The target was a bacterial 2,3,4,5-tetrahydropyridine-2,6-dicarboxylate N-succinyltransferase, possibly just one domain of it: MTQLQEIIEKAWENRDLLNEEATTTAIRKVVDLLDAGELRVAEPIEGGWQVNEWVKKAVVYISQFKKWKP

The starting design was a 79-residue minibinder: DAEEAIEAFISKLGSRNQRLFRKSLRTMERAATGKTSPQKGVDALVTIFEIVDESGEEDSAKIFASIDDYILAAKKKRQ

A model of the two together, with the target as the first chain:
Amino acid sequence: MTQLQEIIEKAWENRDLLNEEATTTAIRKVVDLLDAGELRVAEPIEGGWQVNEWVKKAVVYISQFKKWKP
Amino acid sequence: DAEEAIEAFISKLGSRNQRLFRKSLRTMERAATGKTSPQKGVDALVTIFEIVDESGEEDSAKIFASIDDYILAAKKKRQ
């Protein structure tokens, strides 16, 4: 369990954490890792594929940052 | 291969979602290769999440894996 995953999952359960710099930094890092090919929305597992739901959550949140701008 | 899996999934969608999915995938490709902003790529990916979720696809992880592979391949070709 990565530190990024923990931060994002906690913020999903409590949106007030989106006001914390550590949370927004983690979300942006996920997007950077996706862009670099170092993180995937779906990962291989035994017998198939598994969606990284916490990654999807980070993607949803980063799209919402744009909509929060004054 | 990734393109075959993506096309098979698209063929299950209604006409509007076929067009929207293809447009979204193109936007992700353009963002990944520097042809448009990364933010537009993120927005397009959210649209894809919604289309896949609405479709009720049982093996959505395979579809997302195929999309991941497709975008990575596009990055390698455009370097």
């Amino acid at each position: 369990m990565t530190q990024l995953q923990e931060i994002i999952e906690k913020a999903w359960e409590n949106r007030d954490l989106l006001n914390e710099e550590a949370t927004t930094t983690a979300i942006r890092k996920v997007v950077d890792l996706l862009d670099a090919g170092e993180l995937r929305v779906a990962e291989p597992i035994e017998g198939g594929w598994q969606v990284n739901e916490w990654v999807k959550k980070a993607v949803v949140y980063i799209s919402q940052f744009k909509k929060w701008k004054p | 291969d990734a393109e075959e899996a993506i096309e098979a999934f698209i063929s299950k969608l209604g006409s509007r979602n076929q067009r929207l999915f293809r447009k979204s995938l193109r936007t992700m490709e353009r963002a990944a290769t520097g042809k448009t902003s990364p933010q537009k790529g993120v927005d397009a990916l959210v649209t894809i999440f919604e289309i896949v979720d609405e479709s009720g696809e049982e093996d959505s992880a395979k579809i997302f894996a195929s999309i991941d592979d497709y975008i990575l391949a596009a990055k390698k070709k455009r370097q």

The site combined a helical surface around target Val59, Ile62 and Ser63 with loop and strand residues including Val41, Trp49 and Val51. Target Asp35, Arg40 and Lys56 added charges. The binder laid its third helix against the helical surface and its fourth along the loop and strands.

All structures and outcomes here were computed rather than measured, with each mutation judged by how a structure prediction model rated the interface. Each variant was compared with its parent sequence, the best design up to that point.

## Variant 1: Ala61Val, Ala65Asn

Ala61Val with Ala65Asn ranked far lower than the starting design. Both alanines, on the fourth helix, had rested against target Trp49, and the backbone of Ala65 had hydrogen-bonded to target Arg40. The variant could not be placed reliably, perhaps because larger side chains crowded this close approach.

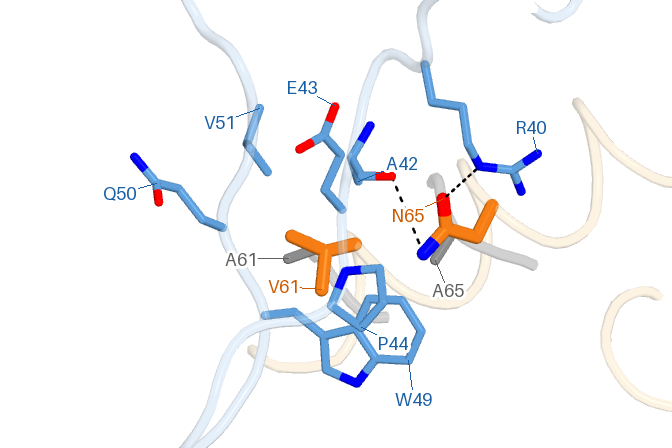
Ala61Val and Ala65Asn, with old side chains in gray, new ones in orange, and target residues including Arg40, Trp49 and Gln50 in blue. Throughout, dashed lines are the polar contacts of just the one model drawn; the description keeps to bonds found in a majority of the models.

## Variant 2: Val42Ser, Ala65Arg, Lys75Met

Together, Val42Ser, Ala65Arg and Lys75Met were predicted to be very harmful. Binder Val42 had packed against target Ile62 and Ser63, while Lys75 had formed a salt bridge with target Asp35. No dependable complex emerged. Lost nonpolar surface, the missing charge or new bulk beside target Trp49 could each have been responsible.

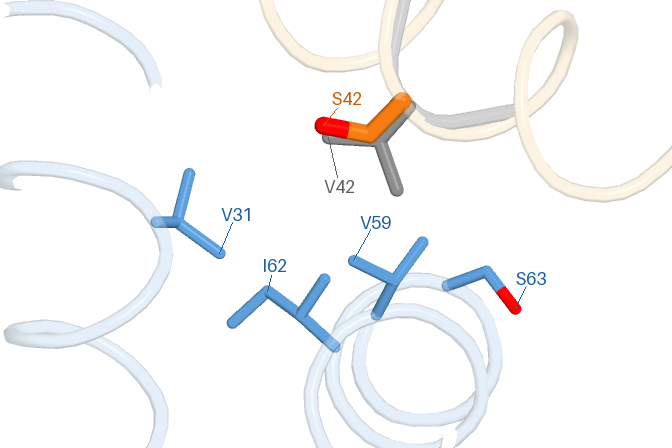
Val42Ser overlaid on the parent's pose, near target Val59, Ile62 and Ser63.

## Variant 3: Leu45Glu, Ala61Gln, Lys62Ile

The combination of Leu45Glu, Ala61Gln and Lys62Ile ranked much lower. Binder Leu45 had touched target Val59, and the other two residues had lain against target Trp49. Burying a carboxylate beside a valine is usually costly, but the uncertain placement left this as only one possible cause.

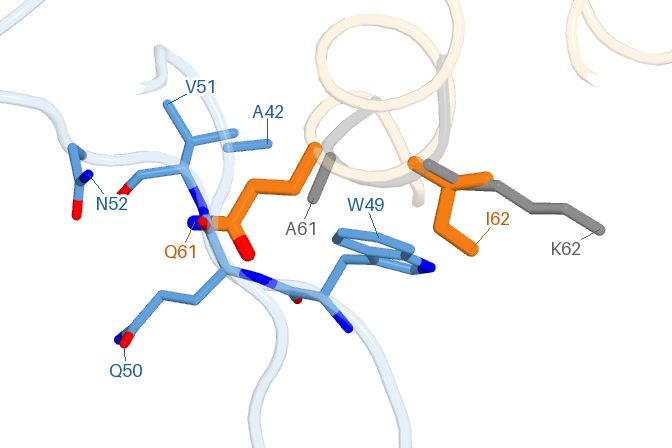
Ala61Gln and Lys62Ile superimposed on the parent's pose, with target Trp49, Gln50 and Val51.

## Variant 4: Pro38Arg, Lys62Glu

Pro38Arg and Lys62Glu were predicted to be helpful, and this variant became the parent sequence. On the third helix, Pro38 had made no consistent contact, whereas arginine formed salt bridges with target Asp32 and Asp35. Binder position 62 stayed against target Trp49 despite its reversed charge. The new pairing with the acidic patch offered a plausible explanation, although neither mutation was tested alone.

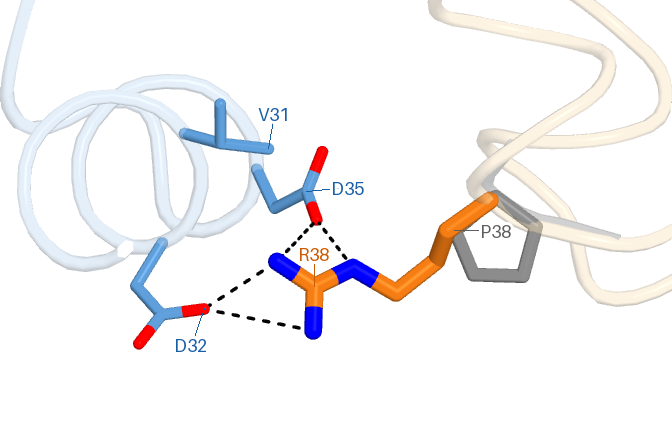
Pro38Arg beside target Val31, Asp32 and Asp35.

## Variant 5: Val42Lys, Asp43Arg, Ala61Gly

With Val42Lys, Asp43Arg and Ala61Gly, the design ranked higher, and all three were carried forward. Where valine had met target Ile62 and Ser63, Lys42 lay along target Val31, Val59, Ile62 and Trp68 and formed a salt bridge with Asp35. Lysine can suit such a spot because its hydrocarbon stem covers nonpolar surface while its tip reaches an acid.

Binder Arg43 packed against target Ser63 and hydrogen-bonded to its backbone, replacing the aspartate's bond to that residue. Gly61 only grazed the target's strands, and binder Asp68 lost its packing against target Val41. The gain could not be assigned to any one mutation.

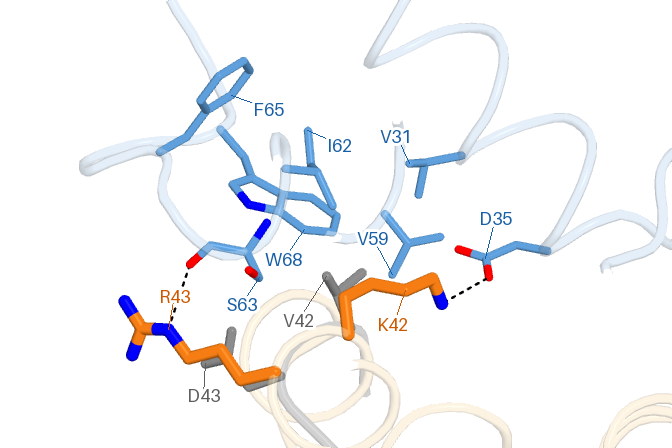
Val42Lys and Asp43Arg among target Val31, Asp35, Val59, Ile62, Ser63 and Trp68.

## Variant 6: Lys42Ala, Ala65Glu

Lys42Ala paired with Ala65Glu ranked lower than the new parent sequence. Ala42 reached only target Ser63, giving up the lysine's salt bridge and nonpolar contacts. Glu65 stayed against target Trp49 and added a salt bridge to Arg40, while binder Asp68 lost its hydrogen bond to the backbone of target Ala42. The added charge pair apparently did not make up for the losses.

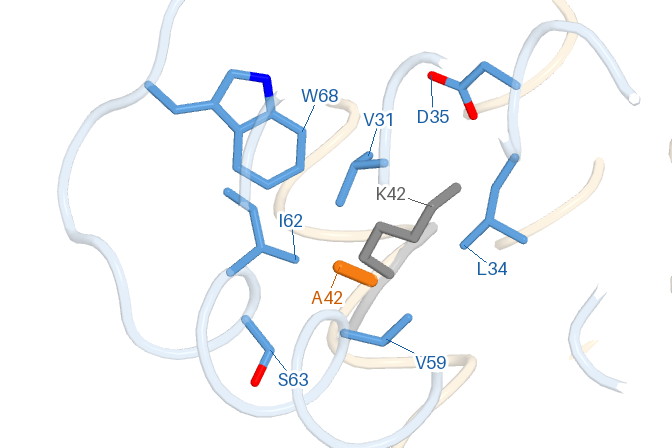
Lys42Ala with target Val31, Asp35, Ile62 and Ser63.

## Variant 7: Glu3Ala, Lys42His, Asp68Val

Glu3Ala, Lys42His and Asp68Val were jointly predicted to be highly harmful. Binder Glu3 had no regular partner on the target, but Asp68 had hydrogen-bonded to the backbone of target Val41 and Ala42, which a valine side chain cannot do. Histidine, shorter than lysine and mostly neutral, may also have failed to pair with target Asp35. The modelled complex was too uncertain to tell.

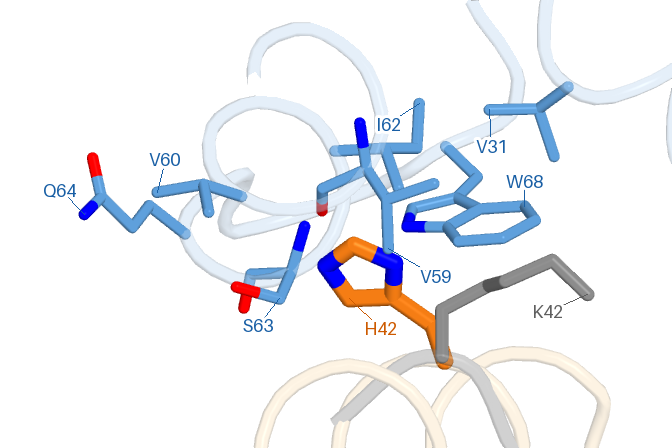
Lys42His laid onto the parent's pose, near target Val31, Val59 and Ile62.

## Variant 8: Lys42Val, Phe49Pro, Lys75Tyr

A far lower ranking followed from Lys42Val, Phe49Pro and Lys75Tyr. Binder Phe49 had packed against target Val41, Lys56 and Val59, and Lys75 had bonded to the backbone of target Asp35. The model found no convincing arrangement. Valine had been accommodated at position 42 earlier, so suspicion fell more on the proline, which removes an aromatic ring and tends to break helices.

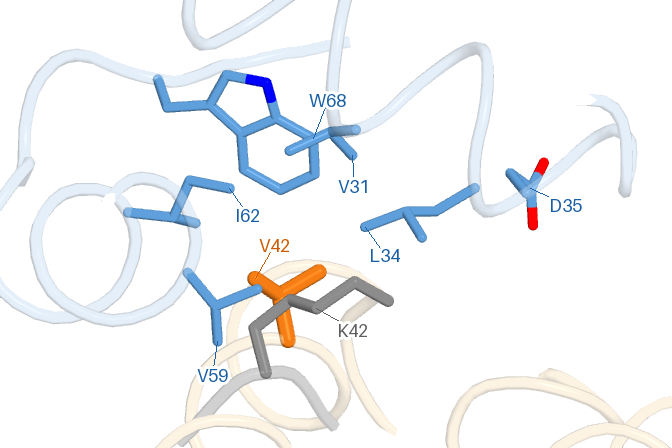
Lys42Val beside target Val31, Asp35, Val59 and Ile62.

## Variant 9: Glu3Ala, Asp68Met, Ala74Val

The variant carrying Glu3Ala, Asp68Met and Ala74Val ranked higher and took over as the parent sequence. Met68 packed against target Leu34, replacing the aspartate's contacts with target Arg40, Val41 and Ala42. Elsewhere, binder Asp53 gained a salt bridge to target Lys56, and Ala65 lost its backbone hydrogen bond to target Arg40.

A flexible nonpolar side chain may have been easier to bury here than a charge. Binder positions 3 and 74 had no lasting target contacts before or after, so the contacts could not explain any part they played.

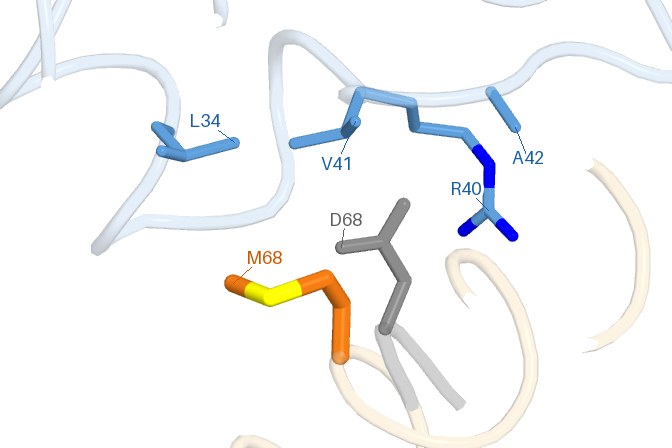
Asp68Met among target Leu34, Arg40, Val41 and Ala42.

## Variant 10: Val46Met, Asp53Glu

Val46Met plus Asp53Glu was predicted to be very harmful. Binder Val46 had sat against target Val59 and Val60, with Asp53 paired to target Lys56. Both mutations preserved chemical character while lengthening the side chain, yet the binder no longer docked reliably. This suggested that reach mattered at one or both positions.

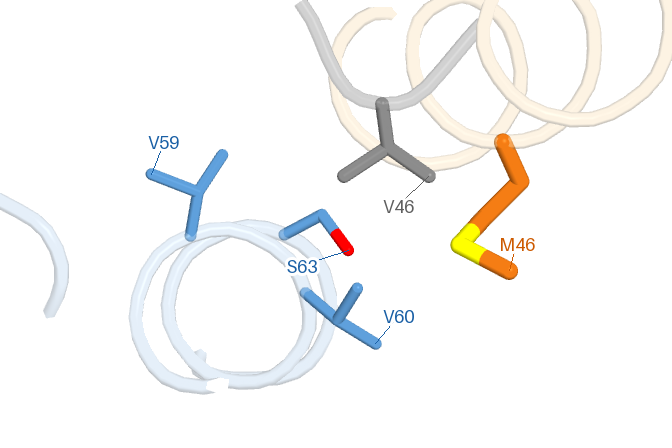
Val46Met next to target Val59, Val60 and Ser63.

## Variant 11: Phe49Tyr, Ala65Val

Introducing Phe49Tyr and Ala65Val sent the design far lower in rank. Tyrosine added a hydroxyl to a ring that had lain against target Val41 and Val59, and valine added a branch where alanine had met target Trp49. A buried polar group or crowding could have explained the result, but there was no trustworthy structure to check.

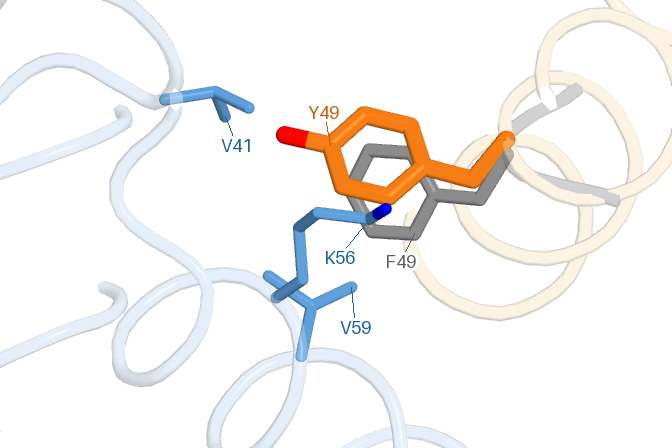
Phe49Tyr overlaid on the parent's pose, with target Val41, Lys56 and Val59.

## Variant 12: Ala65Leu, Met68Leu

Ala65Leu and Met68Leu ranked much lower than the parent sequence. The original residues had packed against target Trp49 and Leu34, respectively, and the variant's placement was unresolved. Both positions stayed hydrophobic, so shape was the likelier problem: leucine is larger than alanine and less adaptable than unbranched methionine.

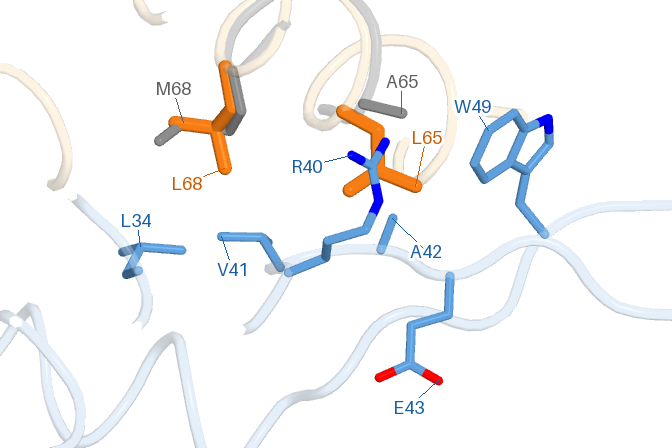
Ala65Leu and Met68Leu superimposed on the parent's pose, near target Leu34, Arg40 and Trp49.

## Variant 13: Arg38Tyr, Arg43Asn

The pair Arg38Tyr and Arg43Asn was predicted to be strongly harmful. Binder Arg38 had bridged target Asp32 and Asp35, and Arg43 had leaned on target Ser63. Without the two arginines, the model could not settle on a complex, possibly because neutral tyrosine was a poor partner for the acidic patch.

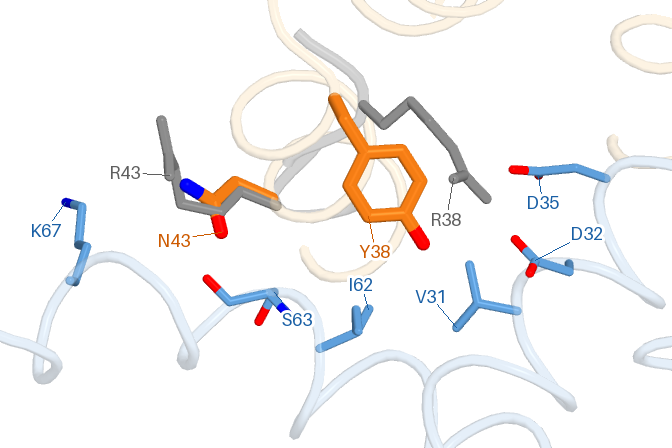
Arg38Tyr and Arg43Asn laid onto the parent's pose, with target Asp32, Asp35 and Ser63.

## Variant 14: Val46Phe, Glu62Tyr, Ala65Ile

Combining Val46Phe, Glu62Tyr and Ala65Ile gave a design that ranked far lower. All three added bulk, at position 46 facing target Val59 and Val60, and at positions 62 and 65 facing target Trp49. The larger residues may have held the helices off the surface, although no clear binding mode was predicted.

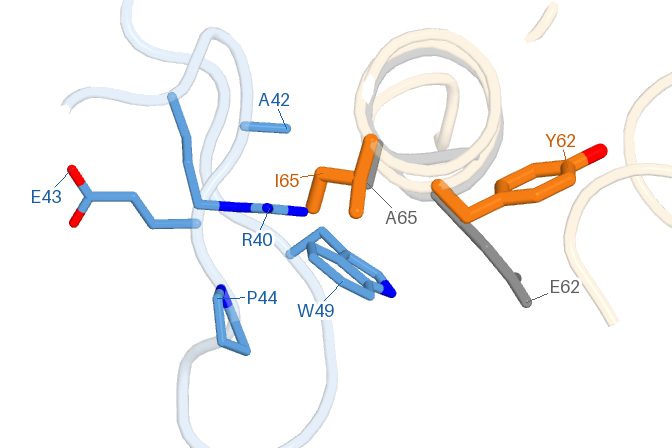
Ala65Ile and Glu62Tyr overlaid on the parent's pose, beside target Arg40, Pro44 and Trp49.

## Variant 15: Arg43Asn, Ser60Leu

Arg43Asn with Ser60Leu was predicted to be harmless, ranking about level with the parent sequence, which was retained. Asn43 only brushed target Ser63, where arginine had packed, and Leu60 lost the serine's faint contact with target Val51. Both positions therefore seemed peripheral. This also pointed to Arg38Tyr as the likelier cause of the drop in variant 13.

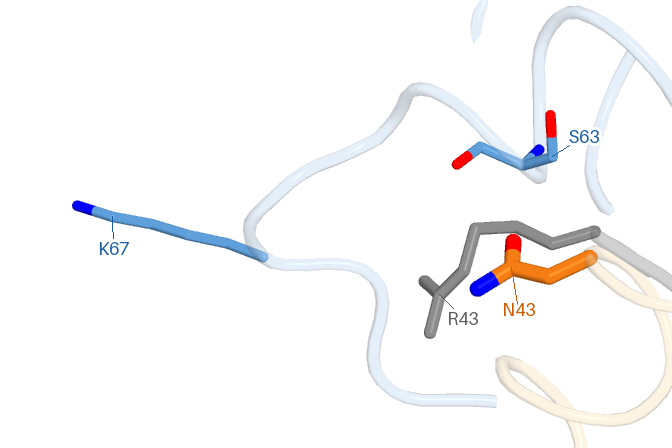
Arg43Asn near target Ser63 and Lys67.

## Variant 16: Phe49Arg, Phe64Ile

Phe49Arg and Phe64Ile together ranked far lower. Both binder rings had packed against target Val41 and Lys56, with Phe49 also reaching Val59 and Phe64 reaching Val51. The variant had no well-defined position on the target. Arginine probably disrupted this nonpolar cluster by bringing a like charge near target Lys56, and isoleucine may have left a gap.

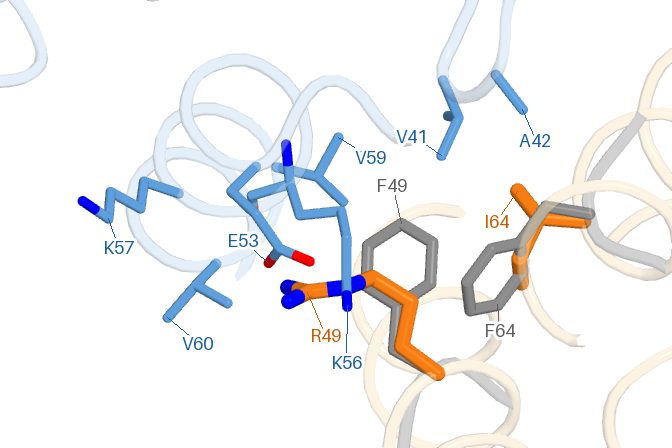
Phe49Arg and Phe64Ile superimposed on the parent's pose, with target Val41, Lys56 and Val59.

## The resulting design

Variant 9 was the best overall and ranked far higher than the starting design. It carried Glu3Ala, Pro38Arg, Val42Lys, Asp43Arg, Ala61Gly, Lys62Glu, Asp68Met and Ala74Val.

Its sequence was: DAAEAIEAFISKLGSRNQRLFRKSLRTMERAATGKTSRQKGKRALVTIFEIVDESGEEDSGEIFASIMDYILAVKKKRQ

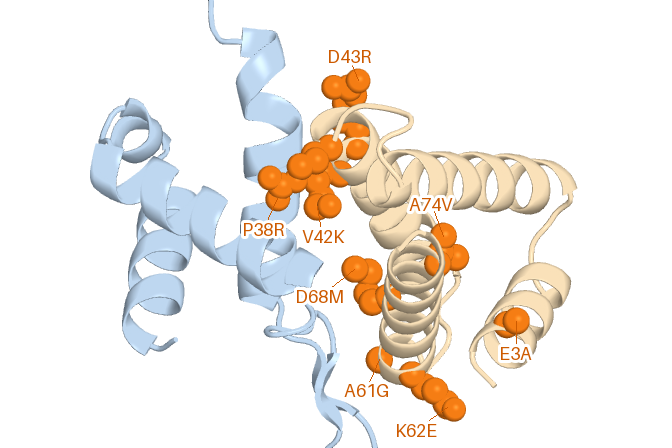
The whole final complex, with the target in pale blue, the binder in pale orange, and side chains that differ from the start as orange spheres.

## What the predictions favored

The predictions favored a nonpolar center with complementary charges around it. Binder Leu45, Val46, Phe49 and Phe64 together covered target Val41, Val51, Val59 and Val60, while flexible Met68 reached target Leu34. Long, positive side chains were preferred at binder positions 38 and 42, facing the acidic patch of target Asp32 and Asp35. Acidic binder residues Asp53 and Asp69 paired with target Lys56 and Arg40, and binder Lys75 bonded to the backbone of target Asp35.

Beside target Trp49, the predictions favored small residues at binder positions 61 and 65, and every variant that enlarged Ala65 ranked lower. They also argued against enlarging Val46, putting charge at positions 45 or 49, replacing either interface phenylalanine, or removing the positive charge at 38 or 42. Positions 43 and 60 appeared more forgiving. Because mutations were always tested in groups, these preferences remained inferences about predicted binding.